# Antibody Fv swaps against a RelE/ParE family protein

The target was a plasmid stabilization system protein of the RelE/ParE family, from Lachnospiraceae.

Target sequence (residues named without a prefix): MIYNIISTEEMEILLDECIRYLIFKLKNKGAAQHLLEGVSQIYDMLETNPYVYKISQDYFMKSFEYHEAKVTGMDYVIIYKIVDKNVYILGIFHTLENYENKIRLFWKKDIF

Starting Fv (heavy chain H:, light chain L:, each numbered sequentially): VH: EVQLVESGGGLVQPGGSLRLSCAASGFTISSYRMSWVRQAPGKGLEWVSVIRSDGRIYYADSVKGRFTISRHNSKNTLYLQMNSLRAEDTAVYYCARFGFNASVWGQGTTVTVSS VL: DIVMTQSPSFLSASVGDRVTITCRASQGKIGTYLAWYQQKPGKAPKLLIYASVLLRSGVPSRFSGSGSGTEFTLTISSLQPEDFATYYCQQSYIGRRATFGQGTKLEIK

The predicted pose of the binder on its target:
Amino acid sequence: MIYNIISTEEMEILLDECIRYLIFKLKNKGAAQHLLEGVSQIYDMLETNPYVYKISQDYFMKSFEYHEAKVTGMDYVIIYKIVDKNVYILGIFHTLENYENKIRLFWKKDIF
Amino acid sequence: EVQLVESGGGLVQPGGSLRLSCAASGFTISSYRMSWVRQAPGKGLEWVSVIRSDGRIYYADSVKGRFTISRHNSKNTLYLQMNSLRAEDTAVYYCARFGFNASVWGQGTTVTVSS
Amino acid sequence: DIVMTQSPSFLSASVGDRVTITCRASQGKIGTYLAWYQQKPGKAPKLLIYASVLLRSGVPSRFSGSGSGTEFTLTISSLQPEDFATYYCQQSYIGRRATFGQGTKLEIK
Repeated sequence: MIYNIISTEEMEILLDECIRYLIFKLKNKGAAQHLLEGVSQIYDMLETNPYVYKISQDYFMKSFEYHEAKVTGMDYVIIYKIVDKNVYILGIFHTLENYENKIRLFWKKDIF
Repeated sequence: EVQLVESGGGLVQPGGSLRLSCAASGFTISSYRMSWVRQAPGKGLEWVSVIRSDGRIYYADSVKGRFTISRHNSKNTLYLQMNSLRAEDTAVYYCARFGFNASVWGQGTTVTVSS
Repeated sequence: DIVMTQSPSFLSASVGDRVTITCRASQGKIGTYLAWYQQKPGKAPKLLIYASVLLRSGVPSRFSGSGSGTEFTLTISSLQPEDFATYYCQQSYIGRRATFGQGTKLEIK
């Protein structure tokens, strides 16, 4: 089965923030390149196999069946949900930040 | 293996209509934002239209109201319906997929609008 | 919409020269979605640089991108015969419209 991958506006903003930080703050073009490659690989995987990544263990995100896809070899996680044949990419976060709380705030603001 | 192939270009009179097709292989067009970009003879690249994976559509002001982008997901094909054609619409028309770290372009199909 | 303005529109240079092409955006925070393309006559554009500064695999290292905010630069450190082409900057800001600079034609002197 083929799923439609929908990159939300919030995902695009968050990815831009991650990439700009890696390139300009950390001066690490290699990491930025790896992140973009990893995100693309996850998008490709989700097109045919969106259930391969686990549902979040966070109580709030679990209740909405949000999935967590860790970028291979990096401390970034993509949060997404599946609705029928659509996969909505909700955001990308560093694994050490409190992204569960950020997602709860986005939900309250109708960002998701 | 990823490929885009345009077709349907030709000679048409001003005020006429034409439908361009773009067949995709190696990927599913409904999962990506798909665009039309044109290039008039001796001129630069001009973005024409996009259809997003969620179905949202945007047009350049120069074609809005005259052109319609669409897709047929089971045929894996993108379309551009061009109505009320003008001489300034004469161009090579490319379909393209713009990604994070790569782009895929077709070879282009030529549209000539002439009396 | 974001307007992309390239300079110069035309550049004449010799093999071995260092060349610089500038692209200005009408608003900032687009660098992750800024790309540089090379186009030769009769061919579709070829991606050289993405995210304003990242070199695409298979592109020679003499090409580099720089810039942030509203000003971005493509540099060719030592011009080769195969580099004579037209160059475009492009942005696809946050999933909406894409726009191209007007192009820079690079010709042999």

All structures and outcomes here were predicted, and none rested on a binding measurement.

## Trial 1: L:G31L

L:G31L was computed to be favorable and gave the new working design. The CDR-L1 glycine had made no lasting contact, whereas leucine lay against R20 and F24 and hydrogen-bonded to D16 through its backbone. Neighboring L:T32 also gained a backbone hydrogen bond to D16. Leucine probably helped by covering the phenylalanine ring and the nonpolar stem of the arginine.

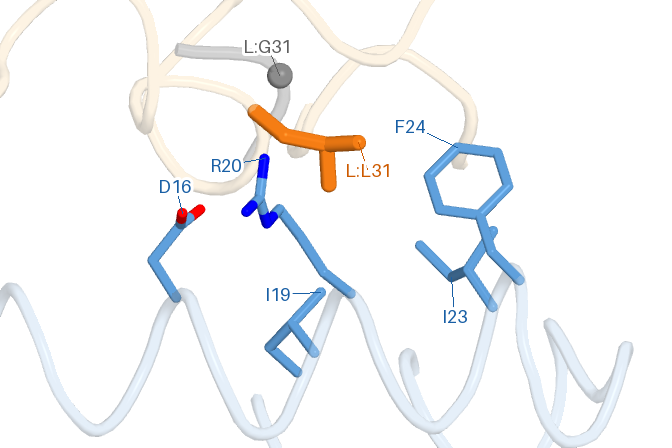
L:G31L near D16, R20 and F24, with the old residue gray, the new side chain orange and target residues blue. These views use one predicted model apiece and draw its polar contacts as dashes; the text counts only contacts that most of the models share.

## Trial 2: H:Y32R, H:S53A, H:F100H

Together, H:Y32R, H:S53A and H:F100H ranked higher than the working design and were kept. In CDR-H1, arginine replaced tyrosine's hydrogen bonds to D44 and E47 with salt bridges. In CDR-H2, alanine stayed against N4 but lost serine's bond to the I5 backbone. The CDR-H3 histidine retained L15 and Y43, gave up L36 and V39, and hydrogen-bonded to E12. Better pairing with acidic residues may have outweighed the losses, which included hydrogen bonds elsewhere, but no swap was isolated.

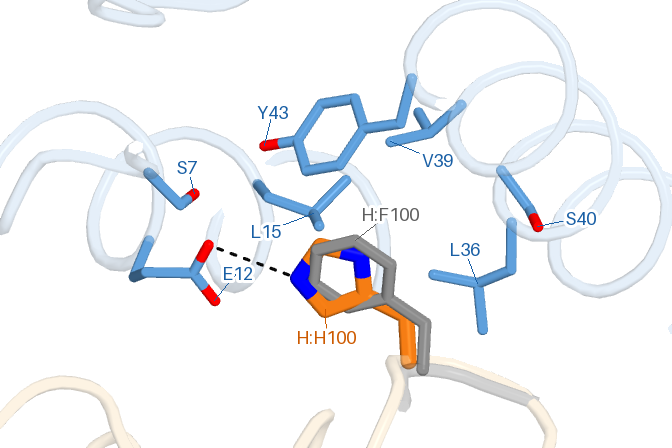
H:F100H among E12, L15, L36, V39 and Y43.

## Trial 3: H:S103A, L:I30R, L:G95R

The combination of H:S103A, L:I30R and L:G95R scored below the working design. L:R30 formed a salt bridge with E9, and L:R95 in CDR-L3 leaned on the same glutamate. Position H:103 stayed out of contact. Meanwhile, L:T32 left L15 and L:Y33 lost its bond to the E12 backbone, so disturbing CDR-L1 may have cost more than the added charges returned.

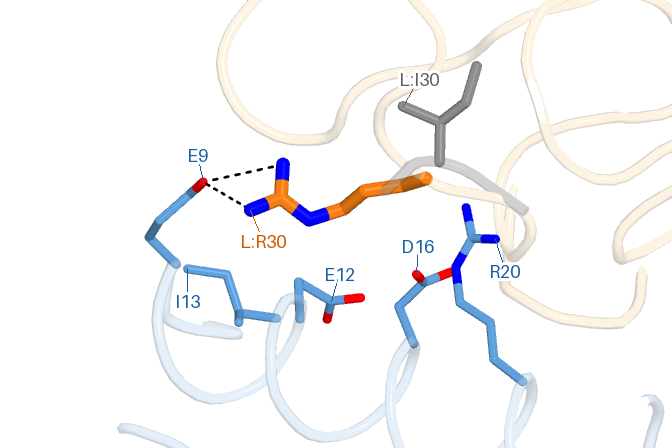
L:I30R beside E9, I13 and D16.

## Trial 4: H:S30M, L:V53A, L:I94V

With H:S30M, L:V53A and L:I94V, the design came out behind in the prediction. Methionine only grazed N4, as serine had. Alanine in CDR-L2 lost I23 and most of the contact with K29, while valine in CDR-L3 kept E12 but lost E9. The shorter light-chain side chains plausibly covered too little surface.

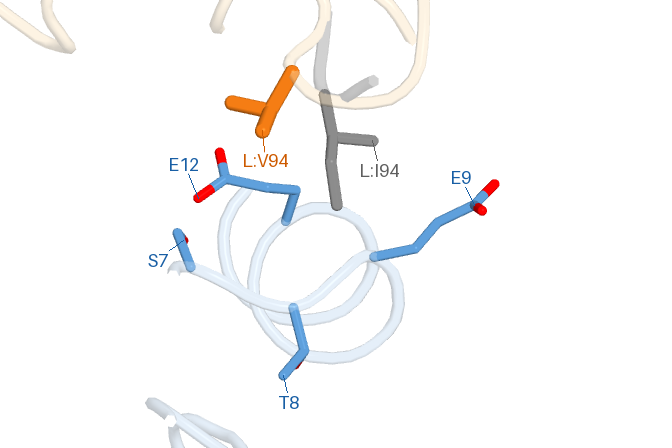
L:I94V next to E9 and E12.

## Trial 5: H:R32K, L:I30T, L:Y50L

H:R32K, L:I30T and L:Y50L were jointly computed to be unfavorable. Lysine kept the salt bridge to D44 but not to E47, perhaps because it lacked arginine's broad charged group. Leucine at framework position L:50 lost the tyrosine's contact with L36. Threonine settled against D16, and hydrogen bonds to Q33 appeared elsewhere, without making up the difference.

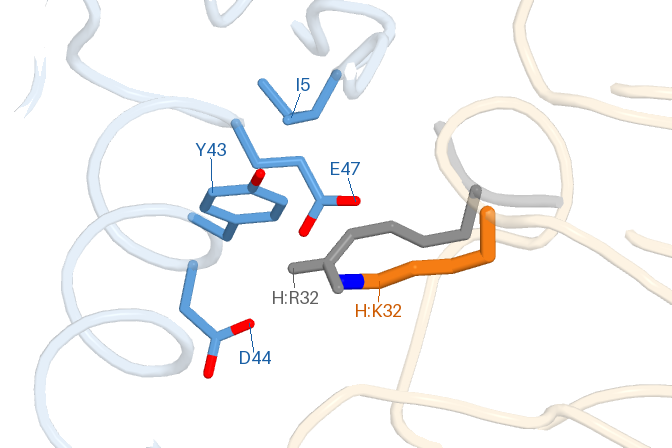
H:R32K with D44 and E47.

## Trial 6: H:H100W, L:I30H, L:T32R

The set H:H100W, L:I30H and L:T32R ranked far lower than the working design. Tryptophan reached L36 and V39 but lost the hydrogen bond to E12. L:R32 formed a salt bridge with D16 at the expense of threonine's backbone bond there and its packing against L15 and I19. L:H30 made no stable contact. Salt bridges to E9 also appeared elsewhere, suggesting that extra charge pairs could not replace the fit of the smaller residues.

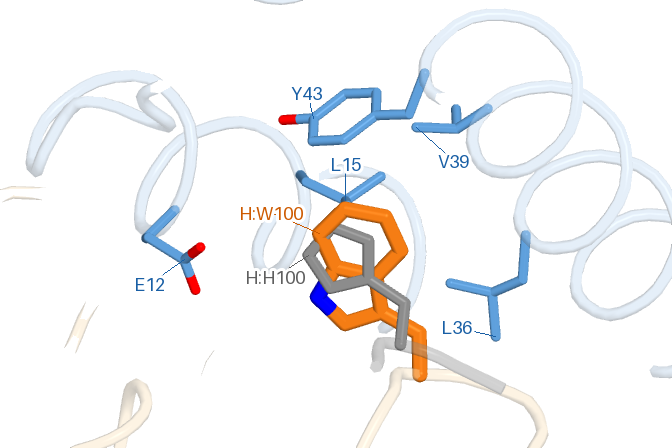
H:H100W amid E12, L15, L36, V39 and Y43.

## Trial 7: H:R32H, H:H100F, L:I94S

A variant carrying H:R32H, H:H100F and L:I94S scored below the working design. H:H32, shorter than arginine and usually neutral, lost the salt bridges to D44 and E47. Phenylalanine recovered L36 and V39 but could not hydrogen-bond to E12. Serine traded isoleucine's packing for a backbone bond to E12. Undoing the polar pairings of trial 2 was a likely cause.

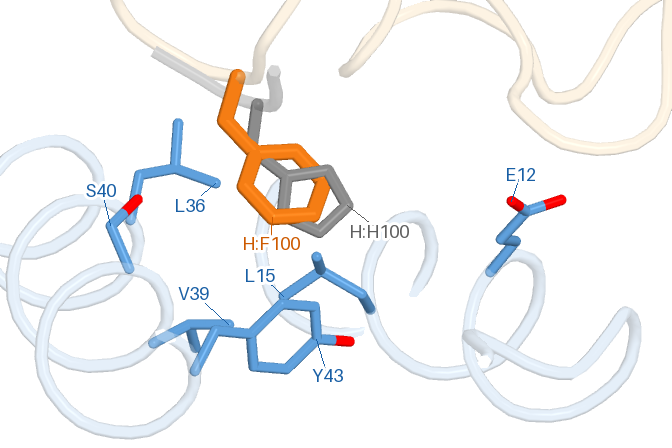
H:H100F with E12, L15, L36, V39 and Y43.

## Trial 8: L:Y93Q

On its own, L:Y93Q was predicted to be damaging. The CDR-L3 tyrosine had only brushed E9 and I13, and glutamine packed against E12 instead. These contacts did not explain the decline.

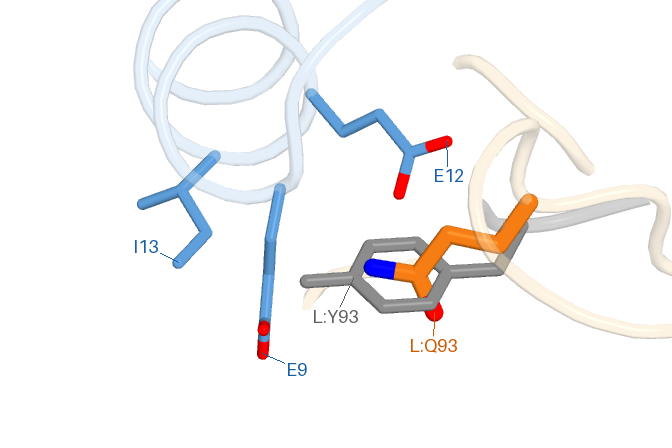
L:Y93Q near E9, E12 and I13.

## Trial 9: H:G99D, L:K29V, L:I94N

H:G99D, L:K29V and L:I94N were predicted to be tolerated, ranking about level with the working design, which stayed unchanged. Neither H:D99 nor L:V29 engaged the target, and the original residues had offered little or no contact. Asparagine exchanged packing against E9 and E12 for a backbone bond to E12, suggesting that L:94 did not strictly need a hydrophobic side chain.

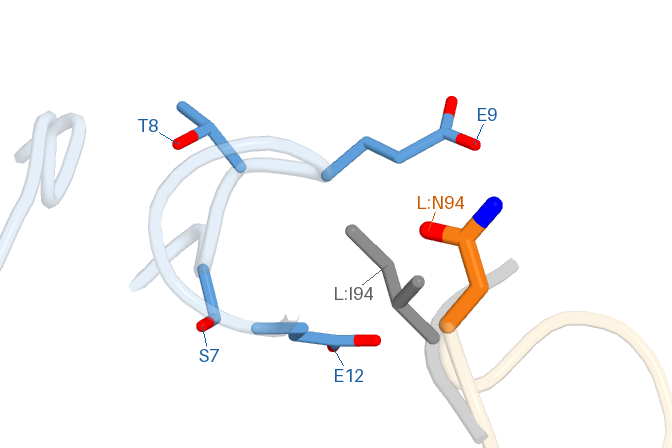
L:I94N alongside E9 and E12.

## Trial 10: H:S30G, H:N101F, L:V53S

After H:S30G, H:N101F and L:V53S, the design came out far behind in the prediction. No reliable binding arrangement emerged, so new contacts could not be read. Previously, L:V53 had rested on I23 and K29, H:S30 had skimmed N4, and H:N101 had lightly met L36, E37 and S40. Lost CDR-L2 packing or an altered CDR-H3 loop were possible causes.

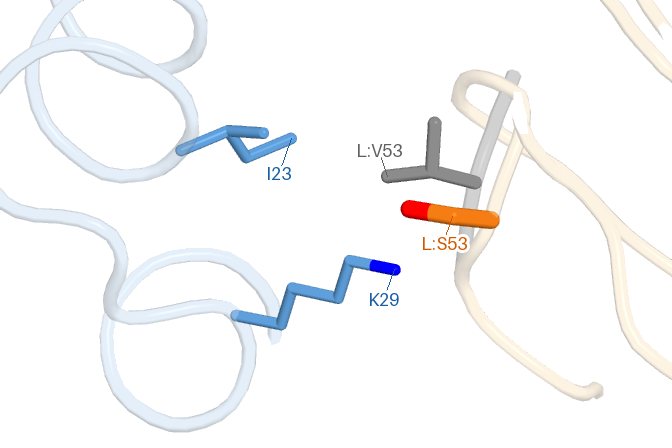
L:V53S with I23 and K29.

## Trial 11: H:S30R, H:A53L, L:Y33N

Combining H:S30R, H:A53L and L:Y33N was computed to be strongly unfavorable, and the Fv could not be placed with confidence. The heavy-chain swaps put large side chains where small ones had bordered N4. The CDR-L1 swap removed a tyrosine that had hydrogen-bonded to E12 and lain against D16. Either crowding or the missing tyrosine could have been responsible.

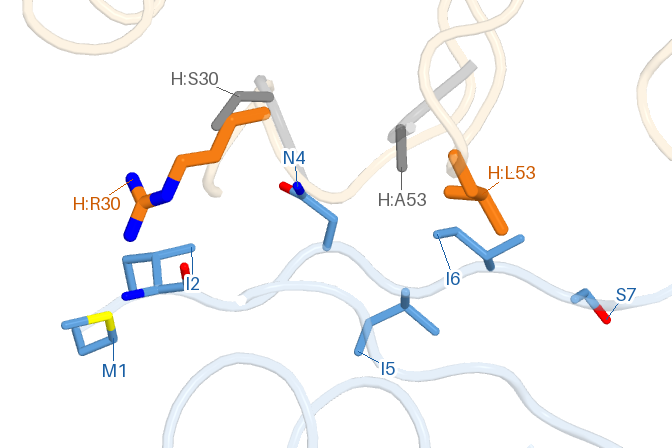
H:A53L and H:S30R near N4, I5 and I6, with the variant laid onto the earlier design's pose.

## Trial 12: H:N101A, L:Y33L, L:Y93L

The swaps H:N101A, L:Y33L and L:Y93L scored far below the working design. Neither leucine held a contact, and alanine only grazed L36. The hydrogen bonds from L:Y33 to the side chain and backbone of E12 vanished along with its packing, and L:T32 left L15. Losing L:Y33 was the most visible change, although trial 8 had shown that L:Y93 also mattered.

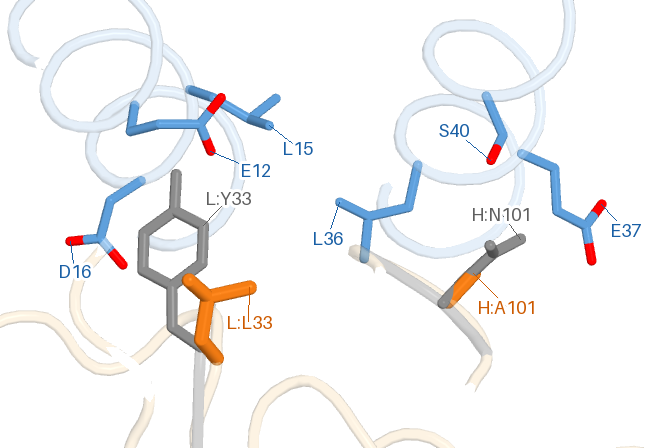
L:Y33L and H:N101A with E12, D16, L36, E37 and S40.

## Trial 13: H:R32Y, H:N101Y, L:T32Y

H:R32Y, H:N101Y and L:T32Y were predicted to be severely damaging as a group. The modelled complex was too uncertain to assign contacts. Tyrosine at H:32 removed the charge that had paired with D44 and E47, and a ring at L:32 may not have fitted where threonine had nestled among L15, D16 and I19. The share due to H:N101Y was unknown.

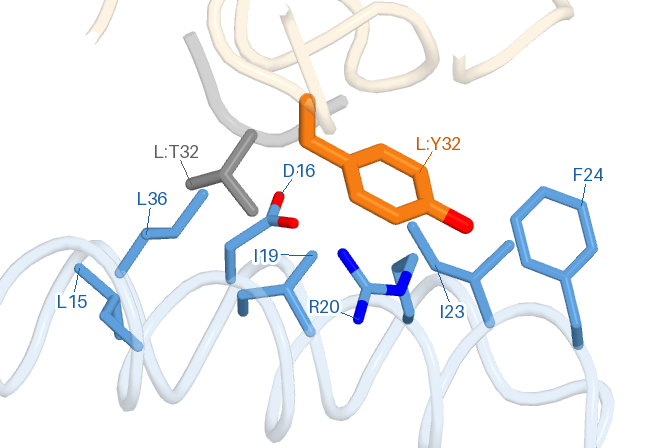
L:T32Y near L15, D16 and I19, with the variant superimposed on the earlier design's pose.

## Trial 14: H:A102S, L:V53L, L:I94L

With H:A102S, L:V53L and L:I94L, the design came out ahead in the prediction and became the working design. L:L53 kept I23 and K29, L:L94 kept E9 but released E12, and position H:102 remained out of contact. Elsewhere, L:R96 gained a salt bridge to E9 and H:R52 bonded to the S7 backbone. The leucines may have seated the loops better, although no swap could be credited individually.

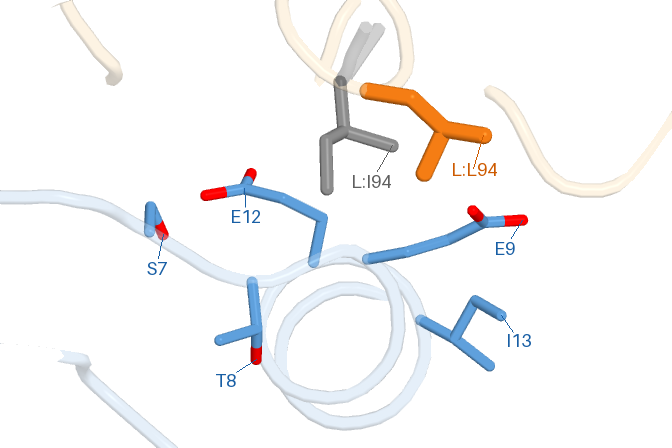
L:I94L beside S7, E9, E12 and I13.

## Trial 15: L:Y93S

The single swap L:Y93S ranked far lower and was not kept. Tyrosine had made only glancing contact with I13, and serine scarcely reached E12. However, H:H100 and L:Y33 both lost hydrogen bonds to E12, while L:L94 gained a backbone bond to it. Since glutamine and leucine at L:93 had also appeared in lower-ranked variants, the ring may have supported the surrounding loops.

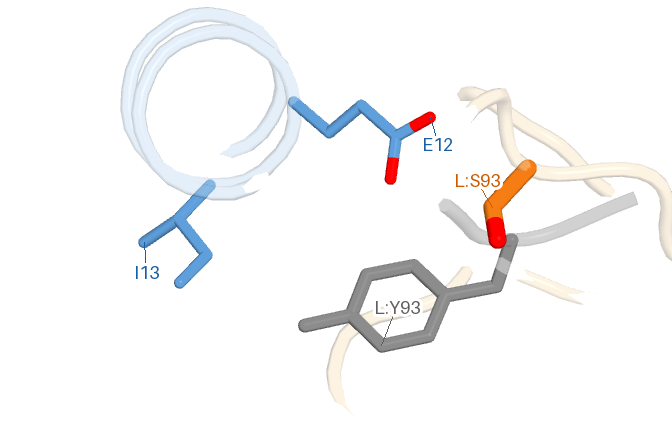
L:Y93S next to E12 and I13.

## The final design

The best design came from trial 14 and ranked far higher than the start. It carried H:Y32R, H:S53A, H:F100H, H:A102S, L:G31L, L:V53L and L:I94L.

Final Fv: VH: EVQLVESGGGLVQPGGSLRLSCAASGFTISSRRMSWVRQAPGKGLEWVSVIRADGRIYYADSVKGRFTISRHNSKNTLYLQMNSLRAEDTAVYYCARFGHNSSVWGQGTTVTVSS VL: DIVMTQSPSFLSASVGDRVTITCRASQGKILTYLAWYQQKPGKAPKLLIYASLLLRSGVPSRFSGSGSGTEFTLTISSLQPEDFATYYCQQSYLGRRATFGQGTKLEIK

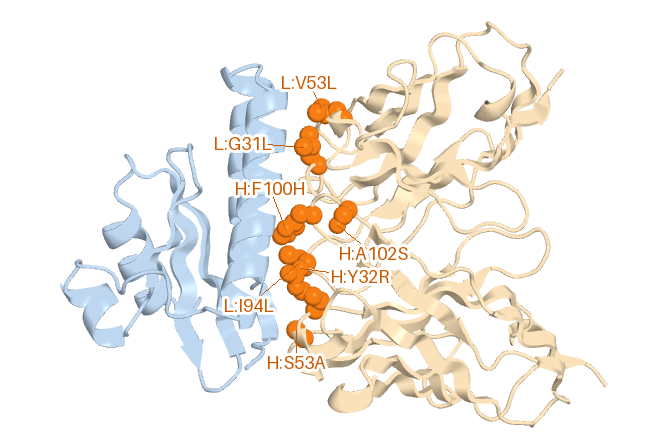
The whole final complex, with the target pale blue, the binder pale orange and side chains that differ from the start as orange spheres.

## What the predictions favored

The predictions favored well-placed polar partners for the target's acidic residues: arginine at H:32 for D44 and E47, histidine at H:100 and tyrosine at L:33 for E12, and a compact threonine at L:32 for D16. L:R96, which was never varied, paired with E9.

Nonpolar packing complemented these contacts, with leucine at L:31 against R20 and F24, leucine at L:53 against I23 and K29, and tyrosine at L:50 against L36. Position L:94 ended as leucine but appeared more permissive. Only the preferences for leucine at L:31 and tyrosine at L:93 came from single swaps; the others were inferred from groups.

The predictions argued against shrinking L:53, enlarging L:32, exchanging H:H100 for a larger aromatic, or replacing L:Y33 or H:N101. They also discouraged adding salt bridges at the cost of existing CDR-L1 contacts, and favored keeping L:Y93 despite how little of the target it touched.